The target is a rhodanese domain-containing protein from Cyanophyceae.

Target sequence: MTNNLFSSISHHQPSIEAESDVHVIKSRLEWGEPAFTILDVRDRSIYNEGHIMGAMSMPIDGLADRAGSSLDHKRDIYVYGMNEEQTTQAAQTLRSAGFFNVSKIKGGFGAWKAIGGATEGIIEALTLPGADDYNVVSRIQNHLEHQQK

Starting minibinder: QLSESDLYKIIRDVVRKVYRQFKEDIKDEEFLRISVANQSKNILRNRYPNLPLSEQELDDRIKEYYEEFAQ

The predicted pose of the binder on its target:
Amino acid sequence: MTNNLFSSISHHQPSIEAESDVHVIKSRLEWGEPAFTILDVRDRSIYNEGHIMGAMSMPIDGLADRAGSSLDHKRDIYVYGMNEEQTTQAAQTLRSAGFFNVSKIKGGFGAWKAIGGATEGIIEALTLPGADDYNVVSRIQNHLEHQQK
Amino acid sequence: QLSESDLYKIIRDVVRKVYRQFKEDIKDEEFLRISVANQSKNILRNRYPNLPLSEQELDDRIKEYYEEFAQ
């Protein structure tokens, strides 16, 4: 009896769990694995303040269309929002749009910080040891939000 | 500890690996460029936490190598 008959028809099998501990993602990065995307579905202004290093901003409004135009449906996606409710809504939205490999990041940005995961953002850059406000802000300003003055 | 040759090999190899994987999965060219840069930096900082480069220096090298592979 083949357990994967439906998976064979789709030509895809789930490659990641529906929900992942932040250590899973950190381990993939430590092994140098390139084949996943982290999506931050919070408001862009909150993303700009601080986010998981390497996460792409894709706010939940319009998520299905933007993800569908940007990413192949087979790509591993780790997603987090402001809270469990928003994260669950985002995962459901992506799955309904045809993304097969979607995983919620358990505990979101807070859990990532708790294990010492690398972060980016205006507020996160200001808390780095030895960071100069203007030095960091000018680099971030070119790609994120207006200067923090 | 790390020579310029070591830095070149480490960074370029990561950018190449990420680019090759991402171009199969990412449709939008601007999203591809940003995604490769972000993921490359993320991998480099997590796997090689002692790279003696500022954020700007690392960003500049990643951009250079991305442009090389995207041609």

None of these binders has been made or tested; all structures and binding effects are computed predictions.

## Variant 1: N46T

N46T is predicted to make the binder bind about as well as the starting design, which remains the reference. In binder helix 2, Asn46 hydrogen-bonds to the target's Lys26 and rests against its Leu29 and Glu30. Threonine keeps the packing but loses the hydrogen bond, suggesting that this bond contributes little.

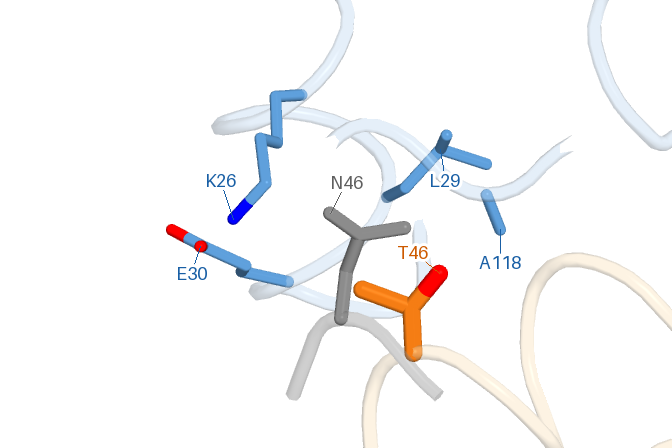
N46T beside target Lys26, Leu29 and Glu30, with the old side chain gray, the new one orange and target residues blue. Each close-up shows one of several predicted models, with close polar atoms joined by dashes; the text counts only contacts that most of the models share.

## Variant 2: D25K, F31Y, R47I

What D25K, F31Y and R47I do together is reduce predicted binding. In the reference, binder Asp25 forms a salt bridge with target Arg75, binder Phe31 nestles among target Met56, Met58, Ser70 and Leu71, and binder Arg47 lies against target Glu30. The variant cannot be placed reliably on the target. Reversing the charge beside Arg75 and adding a hydroxyl to a largely nonpolar patch are both plausible costs.

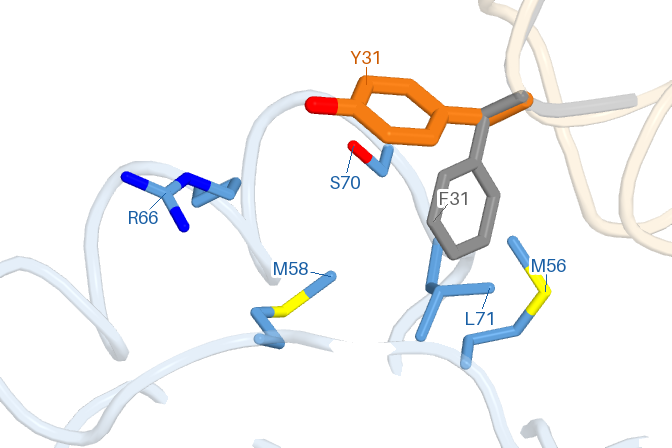
F31Y near target Met56, Met58, Ser70 and Leu71, with the variant overlaid on the earlier pose.

## Variant 3: E24A, N46T

The E24A and N46T pair enhances predicted affinity and becomes the reference. Glu24, in binder helix 1, only grazes target Asp72, and alanine makes no lasting contact. Thr46 again packs without the bond to target Lys26, while binder Gln39 gains a hydrogen bond to the backbone of target Pro34. Since N46T alone is neutral, the gain points to E24A, perhaps because it removes a negative charge near Asp72.

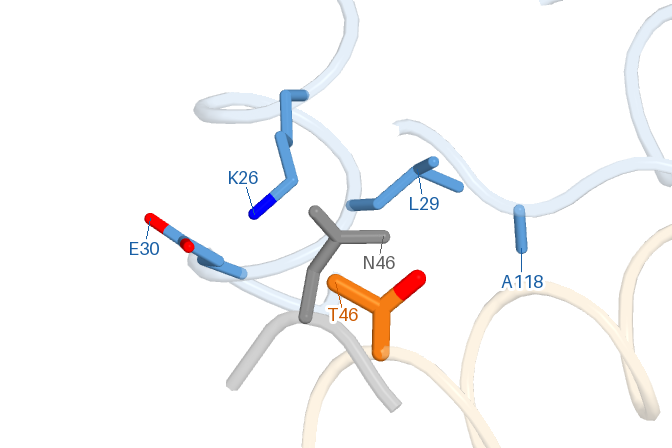
N46T with target Lys26, Leu29, Glu30 and Ala118.

## Variant 4: F22Y, D25Y, F31Q

Combining F22Y, D25Y and F31Q gives a large loss of predicted affinity. The reference has binder Phe22 against target Pro34 and Arg75, and binder Asp25 paired with target Lys74 and Arg75. Tyrosine at 25 cannot supply that charge, and glutamine at 31 removes the ring from the target's methionine patch. With no dependable pose for the variant, these remain possible explanations.

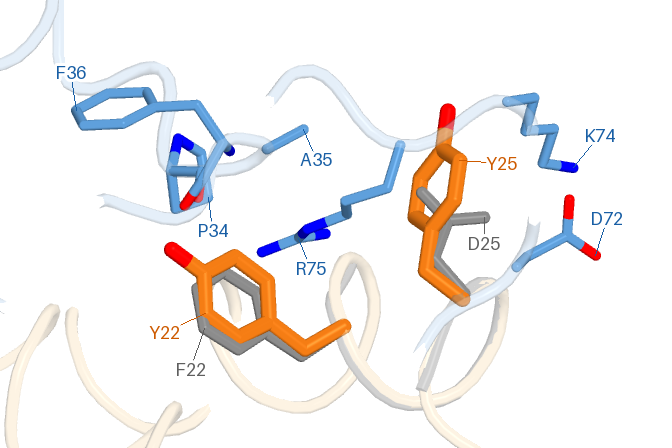
D25Y and F22Y near target Pro34, Asp72, Lys74 and Arg75, with the variant overlaid on the earlier pose.

## Variant 5: F31Y, E57Y

If F31Y and E57Y are made, binding is likely to be poorer. Glu57, in binder helix 3, has no persistent target contact, so suspicion falls on position 31 in helix 2. Tyrosine keeps the ring, but its hydroxyl may be hard to accommodate by target Met56, Met58 and Leu71. The variant's pose is uncertain, and an indirect effect of E57Y cannot be excluded.

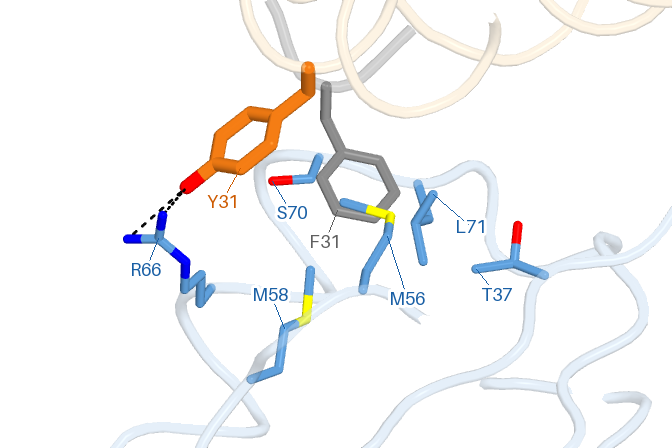
F31Y with target Met56, Met58, Arg66, Ser70 and Leu71.

## Variant 6: F31Q, S54T

F31Q with S54T makes the binder bind much worse in the prediction. Ser54 lies in a binder loop with no regular target contact, whereas Phe31 covers the methionine patch. No reliable pose emerges, but glutamine both adds polarity and gives up the aromatic surface, which could explain why it fares worse than the tyrosine variants.

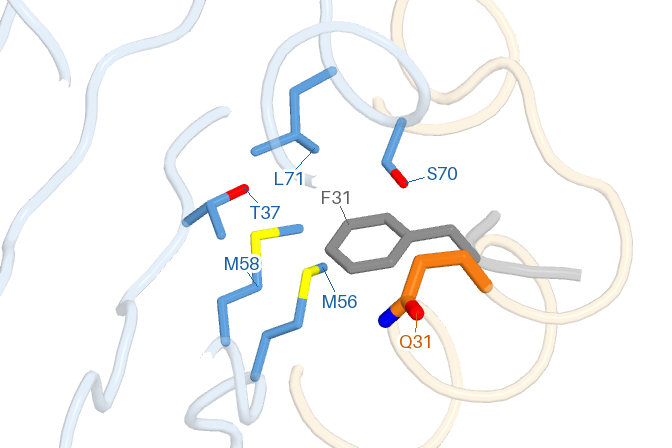
F31Q with target Thr37, Met56, Met58, Ser70 and Leu71.

## Variant 7: F31Y, I34M, R45I

The joint effect of F31Y, I34M and R45I is to reduce predicted binding. All three lie in binder helix 2, where Ile34 joins Phe31 against target Met56 and Arg45 has no stable contact in the reference. The pose is again unresolved. The flexible methionine shows no sign of compensating, and F31Y is the change shared with variants 2 and 5.

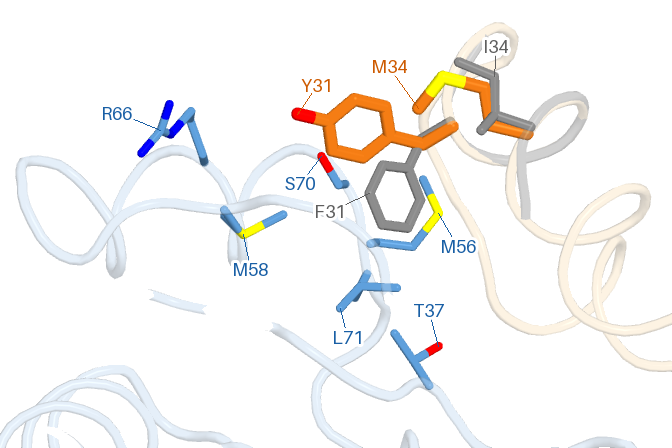
F31Y and I34M near target Met56, Met58 and Leu71, with the variant overlaid on the earlier pose.

## Variant 8: K27Y

The K27Y substitution is about neutral for predicted affinity and is not adopted. Lys27, in the loop between binder helices 1 and 2, hydrogen-bonds to the backbone of target Gly68. Tyrosine trades that for packing and a hydrogen bond with target Asp72, which binder Asp25 now also leans on. Both residues touch target Ser70 and Leu71 and keep a main-chain hydrogen bond with Ser70, so the exchange appears even.

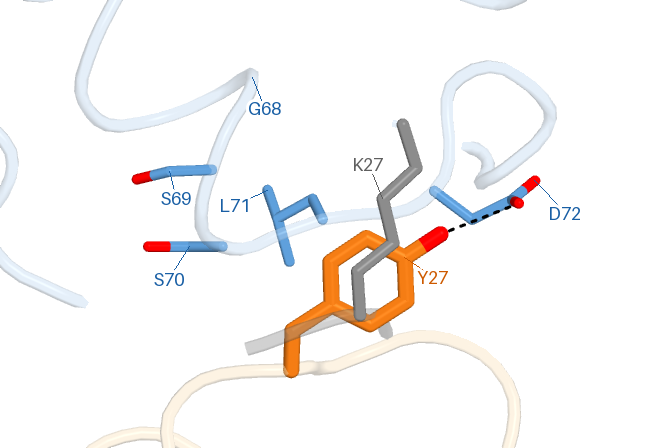
K27Y along target Gly68, Ser69, Ser70, Leu71 and Asp72.

## Variant 9: K41E

Variant K41E shows a loss of predicted affinity. Lys41, in binder helix 2, only brushes target Glu120 in the reference. Glutamate reaches target Arg139 for a salt bridge, but also puts a negative charge beside Glu120. The repulsion apparently outweighs the new pairing, and the lysine stays.

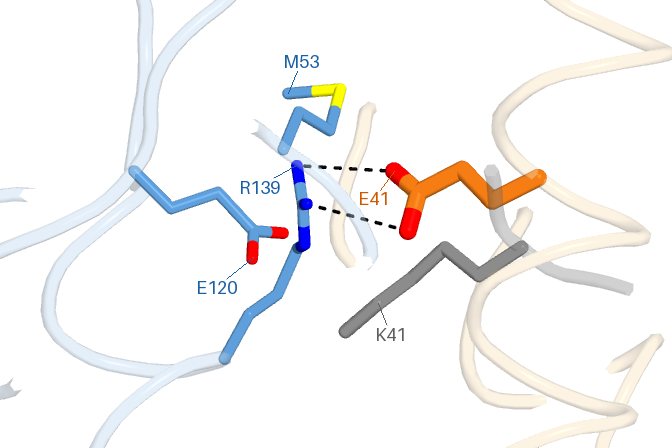
K41E with target Met53, Glu120 and Arg139.

## Variant 10: K17Y, F22Y, D25S

With K17Y, F22Y and D25S, binding is likely to be far poorer. In the reference, binder Lys17 hydrogen-bonds to the backbone of target Gly32 and, like binder Phe22, contacts target Pro34. Serine at 25 lacks the charge to pair with target Lys74 and Arg75. The variant has no trustworthy pose, and with three helix 1 contacts altered, the cause cannot be narrowed to one.

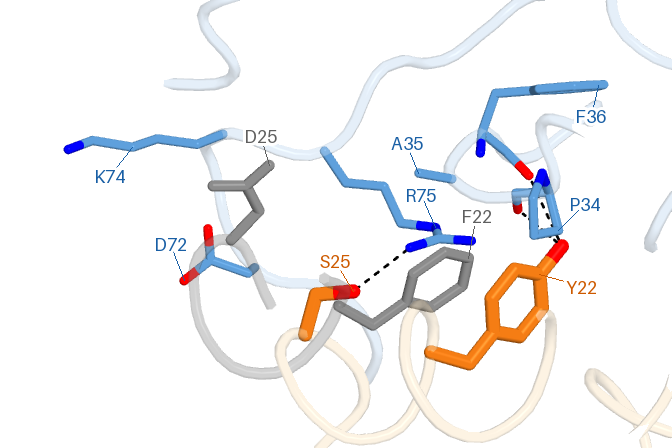
F22Y and D25S with target Pro34, Asp72, Lys74 and Arg75.

## Variant 11: K17E, D25N, E57M

K17E, D25N and E57M are predicted to make the binder bind worse. Asparagine resembles binder Asp25 in shape but cannot form its salt bridges, and glutamate cannot donate the side-chain hydrogen bond that binder Lys17 gives target Gly32. Binder Glu57 has no steady contact to lose. Either helix 1 change could be responsible, though the pose is too uncertain to tell.

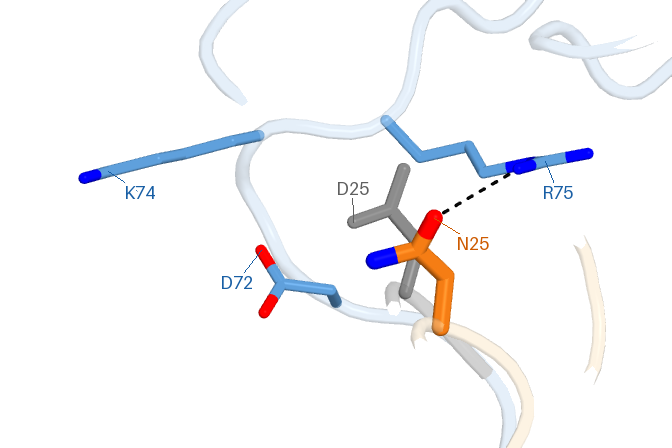
D25N with target Asp72, Lys74 and Arg75.

## Variant 12: N42G

What N42G does is boost predicted binding by a wide margin, making it the reference. Asn42, in binder helix 2, presses on target Leu29 and Met53 and hydrogen-bonds to the Met53 backbone. Glycine only skims those residues and target Gly54, and the binder shifts.

Binder Lys17 exchanges its bond to target Gly32 for a salt bridge with target Glu33, and binder Gln21 gains hydrogen bonds to Glu33 and the backbone of target Ala35. Binder Ile43 leaves target Pro34. The likely reading is that asparagine, despite its contacts, obstructs a better overall fit.

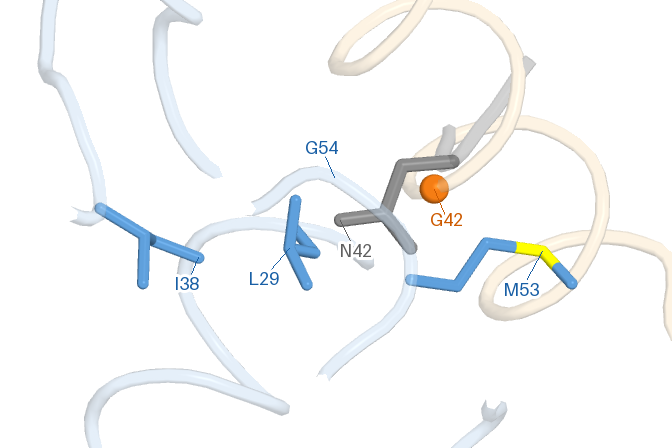
N42G with target Leu29, Ile38, Met53 and Gly54.

## Variant 13: Q1G, Q21N, K27Y

Together, Q1G, Q21N and K27Y enhance predicted affinity, and the variant becomes the reference. Binder position 1 makes no lasting contact either way. The shorter Asn21 stays against target Pro34 and Ala35 but hydrogen-bonds to target Arg75 instead of Glu33 and Ala35. Of the lysine's contacts, Tyr27 keeps only the main-chain bond to target Ser70.

Elsewhere, binder Gln39 gains a bond to the Glu33 backbone and binder Ile43 meets target Gly32, while binder Lys17 loses its salt bridge and binder Val18 and Ile26 lose some packing. These mixed exchanges do not clearly explain the gain or assign it to one change.

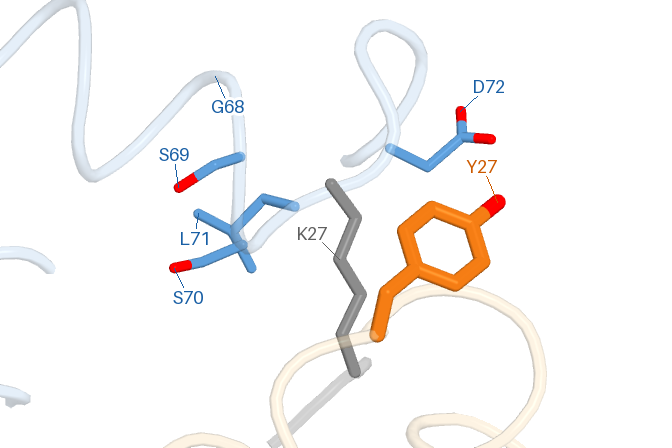
K27Y beside the target stretch from Gly68 to Asp72.

## Variant 14: R47L, L51E, E55R

The combination of R47L, L51E and E55R brings a large loss of predicted affinity. Leucine at binder position 47 still touches target Glu30 but loses the arginine's hydrogen bond to its backbone. Loop position 51 has no steady contact before or after. In helix 3, Arg55 replaces a glutamate near target Glu120, yet only grazes target Asp132. The pose moves, and the contacts alone do not account for so large a drop.

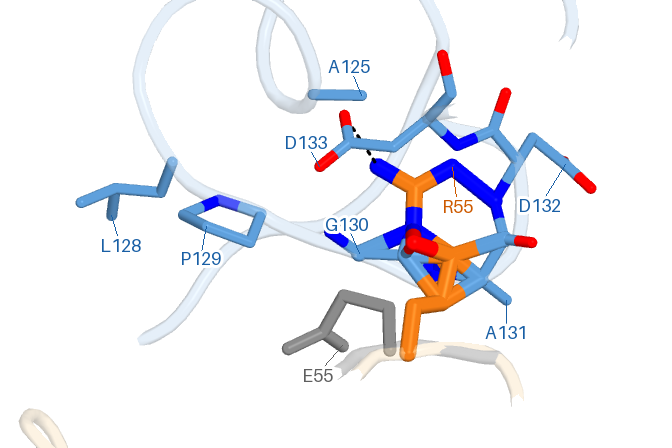
E55R near target Leu128, Pro129, Asp132 and Asp133.

## Variant 15: F22H, E55T

If F22H and E55T are made, binding is likely to be much poorer. Binder His22 touches and hydrogen-bonds to target Arg75 but loses the phenylalanine's contact with target Pro34. Binder Thr55 removes a like charge near target Glu120. The binder shifts, breaking the bonds from its Asn21 to Arg75 and from its Gln39 to the backbone of target Glu33 and Phe36. Lost nonpolar packing at 22 is a plausible cause, although both variants that replace Glu55 fare badly.

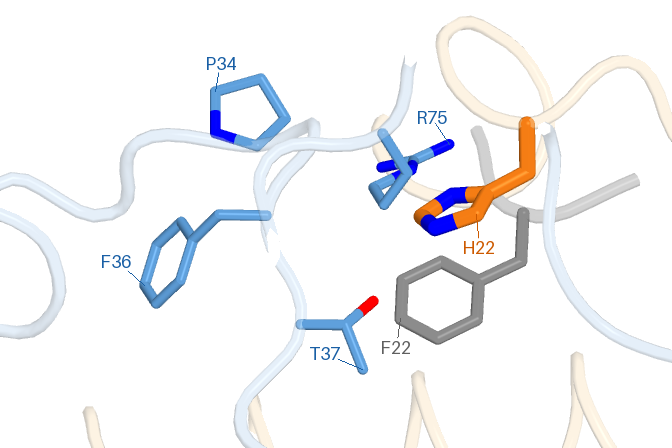
F22H with target Pro34, Phe36, Thr37 and Arg75.

## Variant 16: I34E, Q56E, E57D

I34E, Q56E and E57D leave the binder binding about the same in the prediction, so the reference stands. Binder Glu34 lies against target Met56 as isoleucine does, presumably using the nonpolar part of its side chain. Binder positions 56 and 57, in helix 3, form no persistent target contacts before or after.

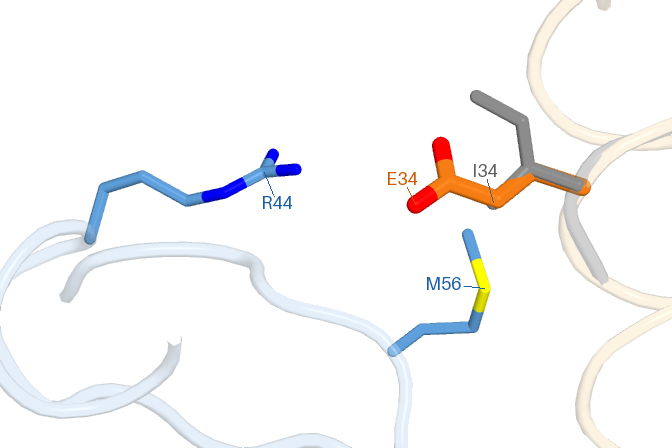
I34E with target Arg44 and Met56.

## Variant 17: I34E, R47K

What I34E and R47K do is leave predicted binding roughly as it was, and neither is kept. Binder Glu34 again touches target Met56. Binder Lys47 retains the positive charge and the packing against target Glu30 but loses the hydrogen bond to its backbone. That bond therefore seems dispensable, and its loss alone is unlikely to explain variant 14.

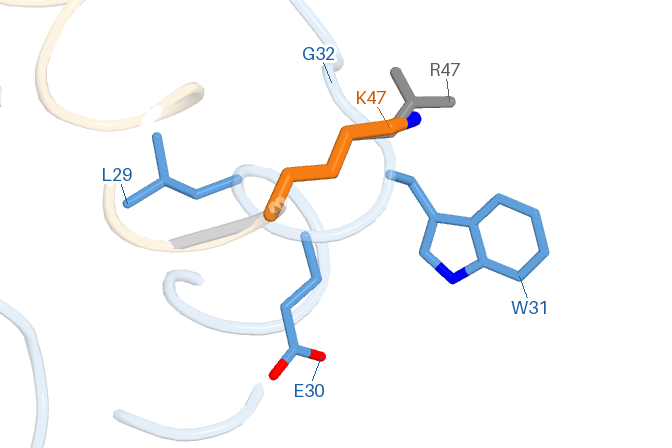
R47K with target Leu29, Glu30, Trp31 and Gly32.

## What the target wants

The best design is variant 13, carrying Q1G, Q21N, E24A, K27Y, N42G and N46T. Its interface is modelled with confidence, and it is predicted to bind far better than the starting design.

Final sequence: GLSESDLYKIIRDVVRKVYRNFKADIYDEEFLRISVANQSKGILRTRYPNLPLSEQELDDRIKEYYEEFAQ

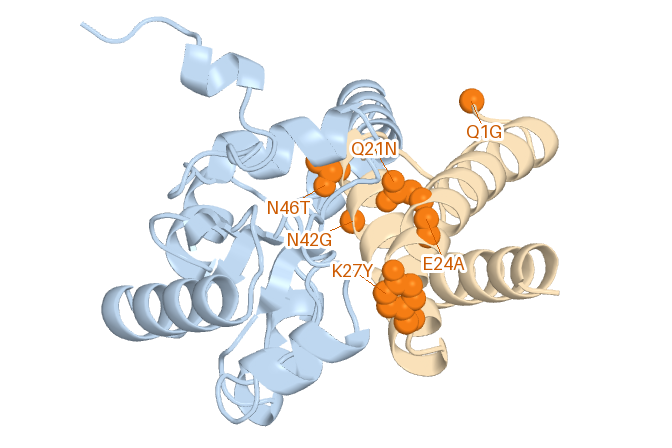
The final complex, with the target pale blue, the binder pale orange and side chains that differ from the start as orange spheres.

The predictions favor phenylalanine at binder position 31, against target Met56, Met58 and Leu71, and at 22, against target Pro34 and Arg75. They also favor aspartate at 25, paired with Arg75. Every variant replacing one of these loses predicted affinity, though always with other changes present.

The clearest single preference is glycine over asparagine at 42, where target Leu29, Met53 and Gly54 seem to leave little room. Lysine suits position 41 opposite target Glu120, and alanine appears preferable to glutamate at 24 near target Asp72. Binder Asn21, Asn38 and Gln39 supply hydrogen bonds in the final model, while position 27 holds target Ser70 through its main chain with either lysine or tyrosine.

There is latitude for isoleucine or glutamate at 34, asparagine or threonine at 46, and arginine or lysine at 47. The predictions argue against polar groups on or in place of the two phenylalanines, removing the charge at 25, an acid at 41 and restoring bulk at 42. Binder Glu55 also deserves caution: although it sits near a like charge, neither variant replacing it retains the pose or the predicted affinity.